# Redesigning an antibody Fv against a cyanobacterial HTH-containing protein

The target, an HTH-containing protein from Cyanophyceae: MMKTSKPQQTQATVLKQIRETLSLTQFEFAAKTGISLSTIQRAESGQREPNLSYEQWKKFTSIARQAGFDPEKLPDRLSEKVAI

The starting Fv, with heavy (H:) and light (L:) chains each numbered sequentially: VH: EVQLVQSGAEVKKPGSSVKVSCKASGGTLSNYAINWVRQAPGQGLEWMGGIIPIYGRINYAQKFQGRVTITADESTSTAYMELSSLRSEDTAVYFCARGESTSPSEWDIWGQGTMVTVSS VL: QSVLTQPPSASGTPGLRVTISCSGSSSNIGLAIVNWYQHLPGTAPKLLIHSNNKRPSGVPDRFSGSKSGTSASLAISGLQSEDEADYYCAALDINSPGVVFGGGTKLTVL

Predicted structure:
């Protein structure tokens, strides 16, 4: 049975979950990953799956690992919402 | 090589506060996350919170939000955990733990533990 | 009780194999790295397995970890009397949020 979160959104995209676990703003996350702010915004809203360069992907997976996420277990799409 | 040495056992009354120290020797705290874990008698391990130095942010377990304050003094290589408004349920052994700067819950060095007893 | 569920106890005979399960959800084991701790009463916990299945230096190769779906498992082969301890899984949980431990498994070696 899917769990819901009372004061926050019941589902959030994988990208947003990782960023918020690190307590980073979208702007700070863009700076650390090299992903443009607009790309992050659209991916976190679920509107568009980001096209990441190899370098962006490497930085993203490094940061995800540092946040405690297993990059090999994330959903296939970063813009997909996951249960909270 | 690196060791974490914690302050000694404490006996406290309900409603008071306790501040446990965790000093790193053979290294520094500037590049490492220090986390605090407790174990109440007959219970399992429970994460309380931790510092992630590379991002300059402290994370607290929801259960302890508002009662726990975690700080560090890099000049003395010492981390602190202060728990306020103590209750009998806070009787536990309190551990500090360090991982490399990169991974929460991956802690390879632990302090010896500090027994805190809260009795009325 | 615990977000990660472990059997409260397990037992094994010296020389044989025992496994300890850790059951979670899509908000933790399904997304996050799993670590395992060995805890001998009266001492500090010891990191036994990190990054799902990696052993830190000094941990014998008879300890192994695995993870599938929302569950993880610790296996101990060639069981020895010194393996008698409490064992905990740990992972990030996005709903807590923060680090969560399993309830612990007390392993008895007969």
């Amino acid at each position: 049975m899917m769990k819901t979160s009372k004061p926050q959104q019941t589902q959030a995209t994988v990208l947003k979950q990782i960023r918020e676990t690190l307590s980073l703003t979208q702007f700070e996350f863009a700076a650390k990953t090299g992903i443009s702010l607009s790309t992050i915004q659209r991916a976190e809203s679920g509107q568009r799956e980001p096209n990441l360069s190899y370098e962006q992907w490497k930085k993203f997976t490094s940061i995800a690992r540092q946040a405690g996420f297993d990059p090999e277990k994330l959903p296939d799409r970063l813009s997909e919402k996951v249960a909270i | 090589e690196v060791q974490l040495v914690q302050s000694g056992a404490e006996v406290k009354k309900p409603g008071s506060s306790v501040k446990v120290s965790c000093k790193a020797s053979g290294g520094t705290l500037s590049n490492y996350a220090i986390n605090w874990v407790r174990q109440a008698p007959g219970q399992g391990l429970e994460w309380m919170g931790g510092i992630i130095p590379i991002y300059g942010r402290i994370n607290y377990a929801q259960k302890f939000q508002g009662r726990v304050t975690i700080t560090a003094d890099e000049s003395t290589s010492t981390a602190y955990m202060e728990l306020s408004s103590l209750r009998s349920e806070d009787t536990a052994v309190y551990f500090c733990a360090r991982g490399e700067s990169t991974s929460p819950s991956e802690w390879d060095i632990w302090g010896q533990g500090t027994m805190v007893t809260v009795s009325s | 009780q615990s977000v990660l569920t472990q059997p409260p106890s397990a037992s094994g005979t010296p020389g044989l194999r025992v496994t300890i399960s850790c059951s979670g959800s899509s908000s933790n084991i399904g997304l996050a790295i799993v670590n395992w701790y060995q805890h001998l009463p009266g001492t500090a916990p010891k990191l036994l397995i990190h990054s799902n299945n990696k052993r830190p230096s000094g941990v014998p190769d008879r300890f192994s970890g695995s993870k599938s779906g929302t569950s993880a498992s610790l296996a101990i082969s060639g069981l020895q009397s010194e393996d008698e301890a409490d064992y905990y899984c740990a992972a990030l949980d996005i709903n807590s949020p923060g680090v969560v431990f399993g309830g612990g498994t007390k392993l008895t070696v007969l």

All structures here, and all verdicts on whether binding rises, falls or holds, are computed rather than measured.

## H:R57→Y / L:L31→Q / L:I94→R

H:R57 hydrogen-bonds to the backbone of target S23 and forms a salt bridge with E28. L:L31 and L:I94 both rest against target F69. Are these replacements positive, negative or null for affinity?

Prediction: strongly negative, most likely.

The variant cannot be placed reliably on the target. Losing a salt bridge while putting polar side chains beside F69 is a plausible cause. The starting Fv remains the working design.

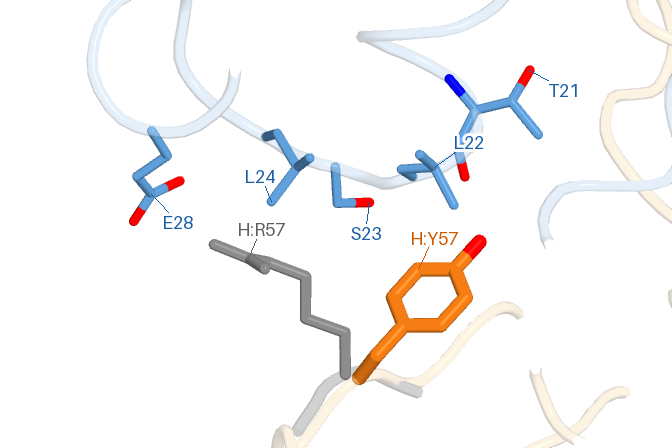
H:R57→Y overlaid on the earlier pose near target S23 and E28, with the old side chain gray, the new one orange and target residues blue. These views use one predicted model apiece and draw its polar contacts as dashes; a bond that most other predictions lack is treated as absent in the text.

## L:A32→M / L:P97→R

L:A32, in CDR-L1, only grazes target G68, F69 and D70, and L:P97 has no lasting contact. How does this pair look for binding?

Prediction: unremarkable, with binding about the same.

L:M32 reaches G68 and F69, and L:R97 hydrogen-bonds to target S23 and the E20 backbone. Meanwhile L:L92 loses target T21 and F69, which may cancel the gains. Neither replacement is kept.

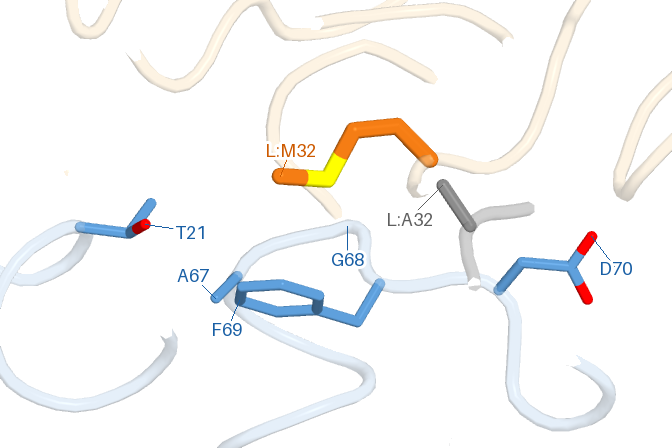
L:A32→M beside target G68, F69 and D70.

## H:T102→N / L:S27→G

H:T102, in CDR-H3, leans on target Q66, while L:S27 makes no steady contact. Does this variant enhance binding?

Prediction: no, binding is essentially unaltered.

H:N102 only brushes Q66, and L:I94 picks up target I84. These small shifts seem to balance, and the working design stands.

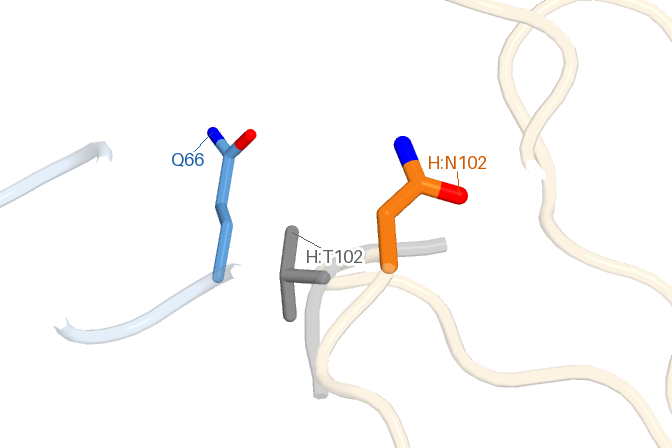
H:T102→N next to target Q66.

## L:A32→M / L:I33→L

L:A32 skims the target's G68–D70 loop. Its neighbor L:I33 lies against F69 and D70 and shares a backbone hydrogen bond with G68. Does this pair strengthen the antibody's hold?

Prediction: yes, it strengthens binding greatly.

L:M32 meets F69, while L:L33 keeps the old contacts and adds packing with target R65 and G68. Leucine branches farther from the backbone than isoleucine, which may fit this loop better. The methionine brought no net gain with its earlier partner, hinting at the leucine, though the two could cooperate. This becomes the working design.

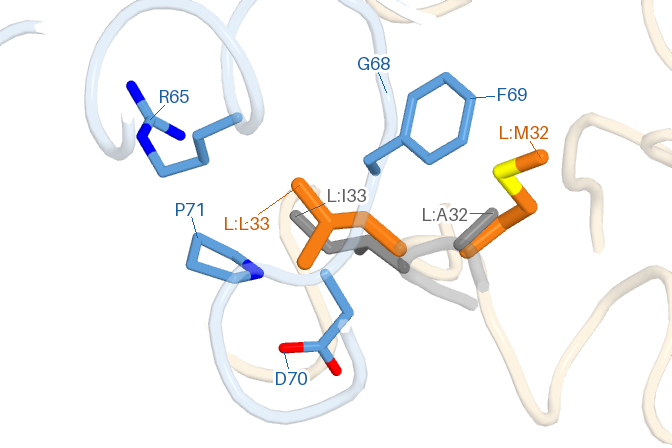
L:I33→L and L:A32→M against target R65, G68, F69 and D70.

## L:L33→V / L:L92→E

L:L33 spans target R65 and G68–D70. L:L92, in CDR-L3, now sits loosely by target T21, A67 and G68. Would these replacements disrupt binding?

Prediction: yes, severely.

No dependable binding geometry emerges. Valine shortens a central side chain, and glutamate probably brings an unpartnered charge to an uncharged patch. Both are dropped.

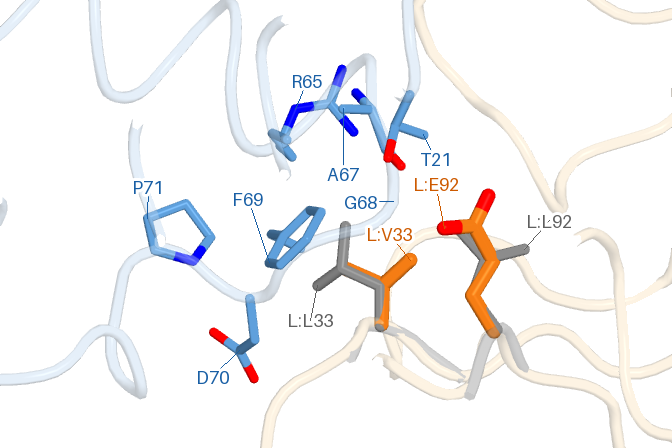
L:L33→V and L:L92→E overlaid on the earlier pose near target T21, R65 and A67–D70.

## L:L33→V / L:L92→H

The same two leucines change, one against the target's G68–D70 loop and one near T21, this time with histidine at L:92. Does the target get a stronger partner than the working design?

Prediction: no, a weaker one.

The pose shifts. L:V33 keeps the G68 backbone bond but loses R65 and F69, and L:H92 touches G68. Only L:92 differs from the previous variant, so histidine appears less harmful there than glutamate. The leucines stay.

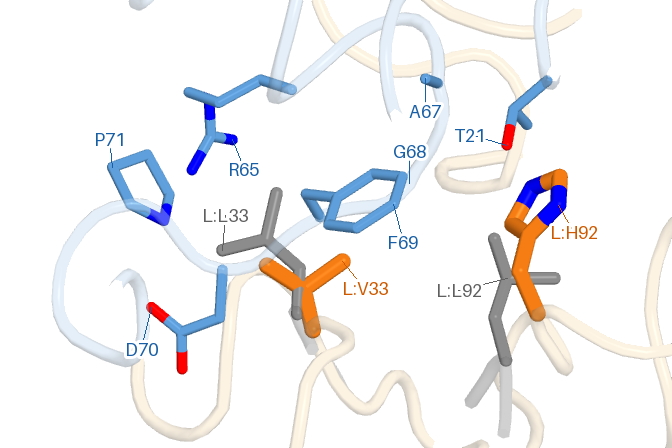
L:L33→V and L:L92→H near target R65 and G68–D70.

## H:T102→L / H:P104→V / L:I94→L

H:T102 now only skims target L22 and Q66, H:P104 rests on A67, and L:I94 touches Q17 and I84. Is this trio positive, negative or null for affinity?

Prediction: positive, most likely.

H:L102 nestles against target L22, K32 and Q66, and its backbone hydrogen-bonds to Q66. H:V104 keeps A67 and bonds to the Q66 backbone, plausibly through the amide hydrogen that proline lacks. L:L94 retains I84. The credit cannot be divided, and all three enter the working design.

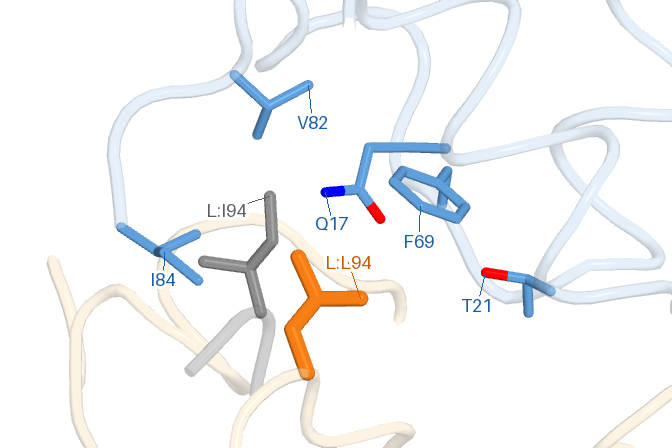
L:I94→L among target Q17, F69 and I84.

## L:M32→G / L:L33→Y

L:M32 covers target G68 and F69, and L:L33 reaches across R65 and G68–D70. How does this pair look for binding?

Prediction: very poor; binding deteriorates sharply.

The complex has no trustworthy pose. Glycine removes a packing side chain and may loosen CDR-L1, while tyrosine may be too bulky. The working design is unchanged.

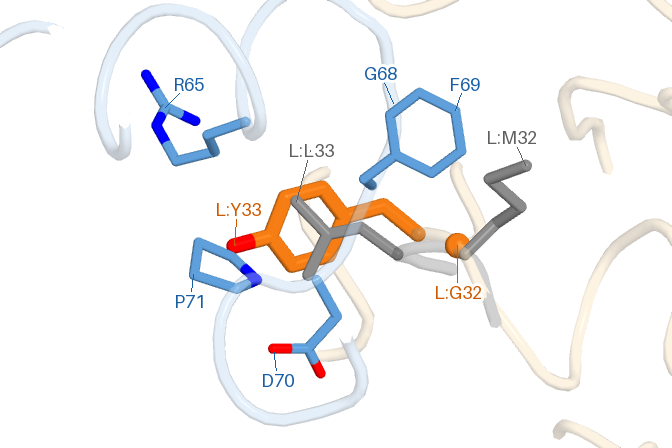
L:L33→Y and L:M32→G by target R65 and G68–D70.

## H:Y55→R / H:L102→F / L:L94→D

H:Y55, in CDR-H2, lies against target L24, E28 and K32. H:L102 contacts L22, K32 and Q66, and L:L94 contacts I84. Does this variant enhance binding?

Prediction: no, it reduces binding.

H:R55 puts a positive charge near K32, and H:R57 loses its E28 salt bridge. H:F102 and L:D94 make only glancing contact. Repulsion and looser packing could both contribute, and none of the three is kept.

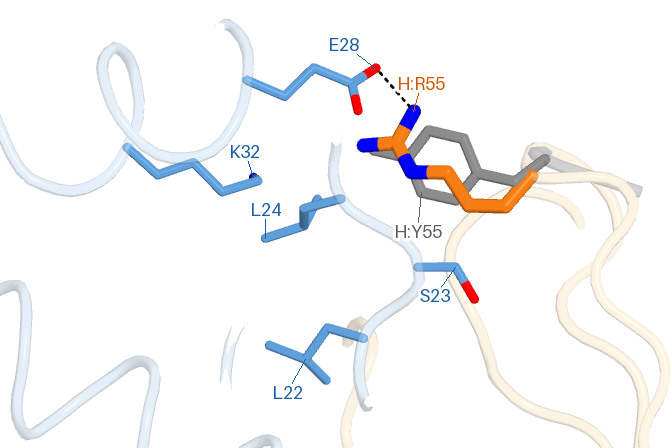
H:Y55→R near target L24, E28 and K32, with the old binder overlaid on the new pose.

## H:E100→F / H:V104→P / L:M32→G

H:E100 grazes target Q66, H:V104 bonds to the Q66 backbone, and L:M32 rests on G68 and F69. Does this set strengthen the antibody's hold?

Prediction: no, binding gets much weaker.

H:F100 finds no steady contact. Proline cannot donate the backbone bond, H:L102 loses its own bond to Q66, and L:G32 hardly reaches the target. A new hydrogen bond from H:S101 to Q66 apparently cannot compensate. The variant is discarded.

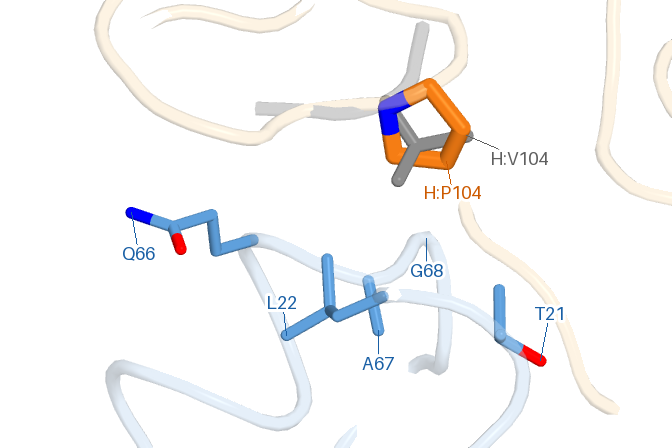
H:V104→P beside target Q66 and A67.

## H:V104→W / L:L33→N

H:V104 sits against target A67 and bonds to Q66, while L:L33 covers R65 and G68–D70. Would these replacements disrupt binding?

Prediction: yes, badly.

H:W104 loses the backbone bond and touches the target only lightly, suggesting that the ring does not fit. L:N33 keeps the G68 bond but gives up R65 and F69, so it seems a poor stand-in for nonpolar leucine. Neither is adopted.

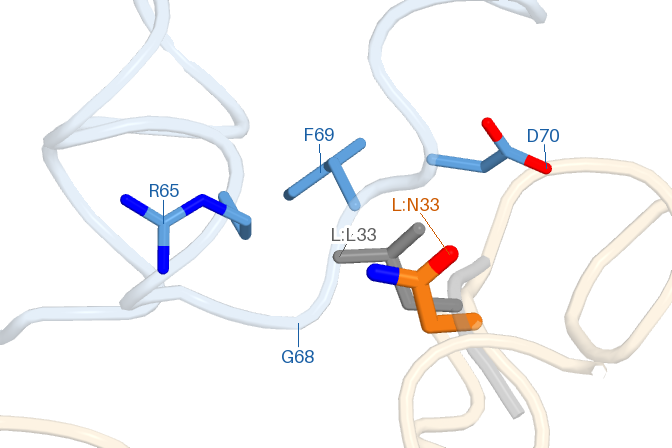
L:L33→N facing target R65 and G68–D70.

## H:Y55→R / L:L33→Y / L:N52→R

H:Y55 touches target L24, E28 and K32, and L:L33 lies along R65 and G68–D70. L:N52, in CDR-L2, hydrogen-bonds to D70. Does this give the target a stronger partner?

Prediction: no, a far weaker one.

Yet H:R55 forms a salt bridge with E28, L:R52 pairs with target D70 and E72, and L:Y33 hydrogen-bonds to R65. H:L102 does slip off Q66, but the contacts do not explain so large a drop. The working design stays.

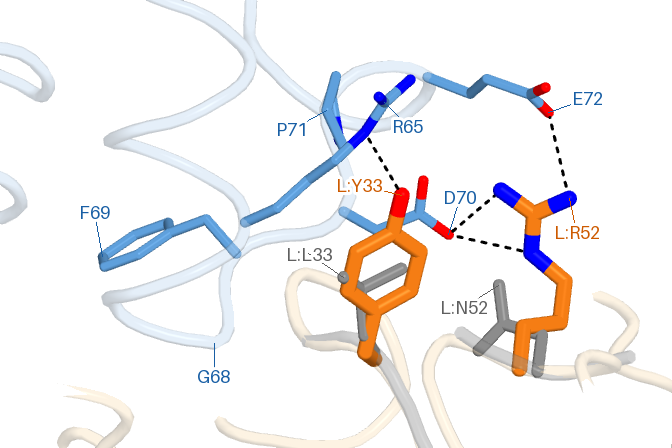
L:L33→Y and L:N52→R near target R65, D70 and E72.

## L:S26→I / L:L94→V

L:S26 brushes I84, the target's last residue, and L:L94 rests against it. Is this pair positive, negative or null for affinity?

Prediction: null, most likely.

L:I26 only grazes target A83. L:V94 keeps I84 and adds F69, while L:L92 loses T21. Position L:94 seems to accept several aliphatic side chains. The pair is not carried forward.

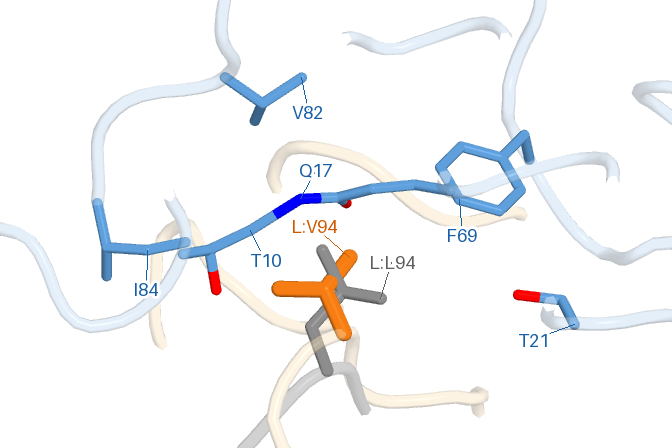
L:L94→V near target F69 and I84.

## H:S105→T / H:D108→G

Both residues belong to CDR-H3, and neither makes steady contact with the target. How does this pair look for binding?

Prediction: promising; binding improves.

H:T105 now meets target G68, H:V104 gains L22 and L:L94 gains Q17, although H:L102 loses its backbone bond to Q66. Threonine's extra methyl may fill space beside G68. H:G108 stays out of contact, so any effect is presumably indirect, perhaps through loop shape. Both join the working design.

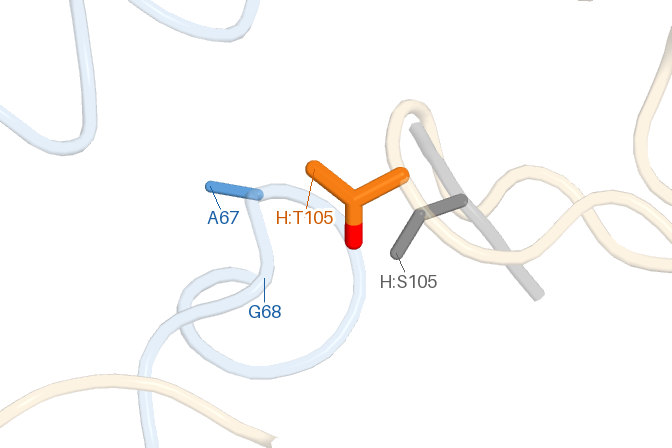
H:S105→T beside target A67 and G68.

## H:S103→L / L:S27→L / L:N52→H

H:S103 skims target R65 and Q66, L:S27 now touches I84, and L:N52 hydrogen-bonds to D70. Does this variant enhance binding?

Prediction: no, it reduces binding.

H:L103 gains Q66 as H:L102 loses it, and L:L27 simply keeps I84. L:H52 touches D70 without the hydrogen bond, so the variant may surrender a polar contact for little in return. It is set aside.

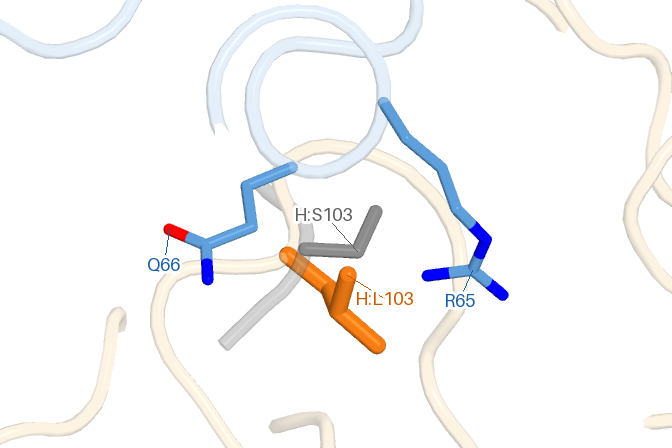
H:S103→L next to target R65 and Q66.

## H:R57→Q / L:L33→Y / L:L94→D

H:R57 rests on target S23, L:L33 on R65 and G68–D70, and L:L94 on Q17 and I84. Does this set strengthen the antibody's hold?

Prediction: no, binding gets far weaker.

No convincing pose is found. Tyrosine at L:33 and aspartate at L:94 both featured in earlier setbacks, which makes them suspects, though neither is tested alone. The working design stands.

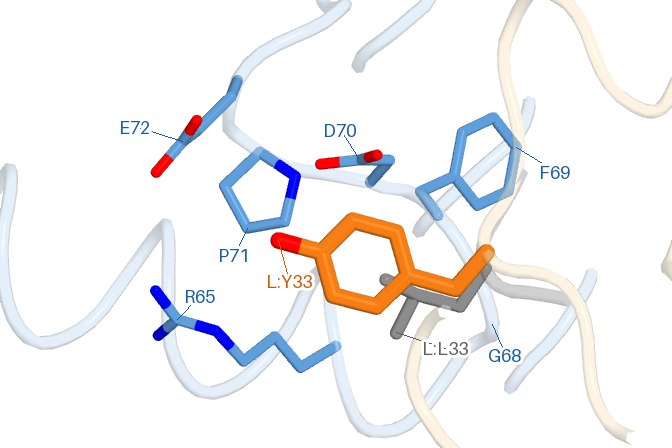
L:L33→Y overlaid on the earlier pose near target R65 and G68–D70.

## H:I52→R / L:L33→Q

H:I52, in CDR-H2, just reaches target L22, while L:L33 fits against R65 and G68–D70. Would these replacements disrupt binding?

Prediction: yes, binding suffers.

H:R52 hydrogen-bonds to target S23 and the L22 backbone, and L:Q33 to the R65 and F69 backbones. However, H:V104 loses L22, H:T105 loses G68 and L:L94 loses Q17. The new bonds may not repay the lost packing and the cost of burying polar groups. Neither is kept.

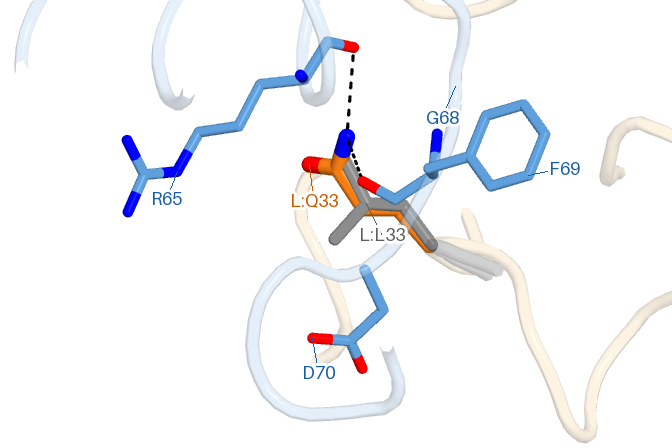
L:L33→Q against target R65 and G68–D70.

## L:L31→F / L:N95→F

L:L31 shares a backbone hydrogen bond with target D70, and L:N95 touches I84. Does this give the target a stronger partner?

Prediction: no, a weaker one.

L:F31 keeps the bond and adds target F69 and V82, while L:F95 stays on I84. But H:V104, H:T105 and L:L92 lose L22, G68 and F69 respectively. The rings may nudge the Fv out of its earlier fit, and both are dropped.

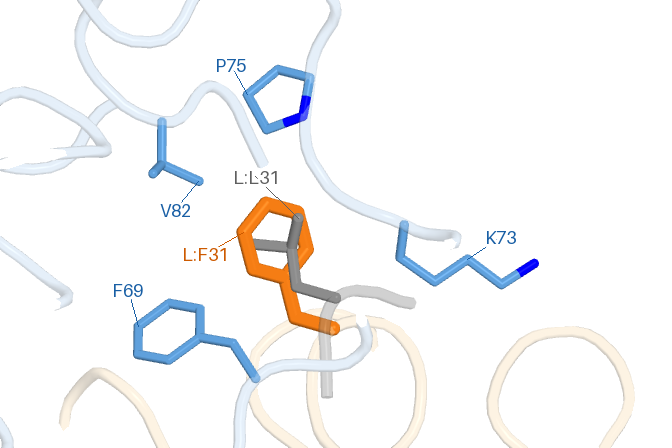
L:L31→F near target F69 and V82.

## What this target wants from a binder

The best design carries H:T102→L / H:P104→V / H:S105→T / H:D108→G / L:A32→M / L:I33→L / L:I94→L. It is predicted to bind far better than the start, with a confidently modelled interface.

Its sequences: VH: EVQLVQSGAEVKKPGSSVKVSCKASGGTLSNYAINWVRQAPGQGLEWMGGIIPIYGRINYAQKFQGRVTITADESTSTAYMELSSLRSEDTAVYFCARGESLSVTEWGIWGQGTMVTVSS VL: QSVLTQPPSASGTPGLRVTISCSGSSSNIGLMLVNWYQHLPGTAPKLLIHSNNKRPSGVPDRFSGSKSGTSASLAISGLQSEDEADYYCAALDLNSPGVVFGGGTKLTVL

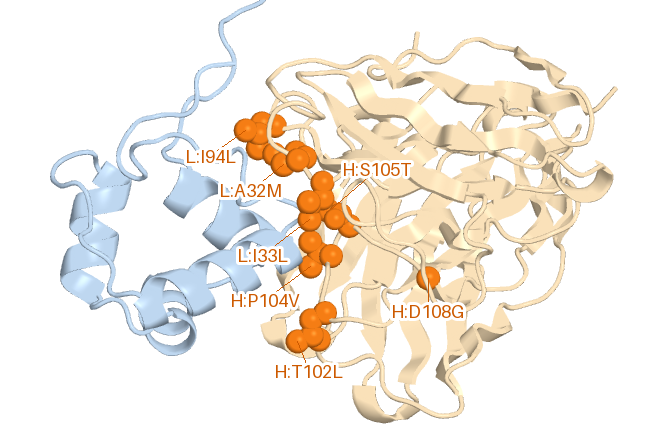
The final complex, with the target pale blue, the binder pale orange and side chains that differ from the start as orange spheres.

The predictions favor a close fit along target R65–D70. In CDR-L1, that means methionine at L:32 against F69, leucine at L:33, and backbone bonds from L:31 to D70 and L:33 to G68. Target D70 also pairs with L:N52 and framework L:K67. In CDR-H3, the models favor leucine at H:102 against Q66, a compact residue with a free backbone amide at H:104, and threonine at H:105, which arrived with glycine at H:108.

Around this core, they favor aliphatic side chains at L:92, by target T21 and F69, and at L:94, by Q17 and I84. H:Y55 and H:R57 are worth retaining beside target L24 and S23.

Every replacement was tested in combination, so the cautions are inferences. The predictions argue against smaller, polar or aromatic substitutes for L:L33, glycine at L:32, charges at L:92 or L:94, arginine at H:55, and proline or tryptophan at H:104. Extra hydrogen bonds and salt bridges often fail to improve predicted binding when existing packing is lost along the way.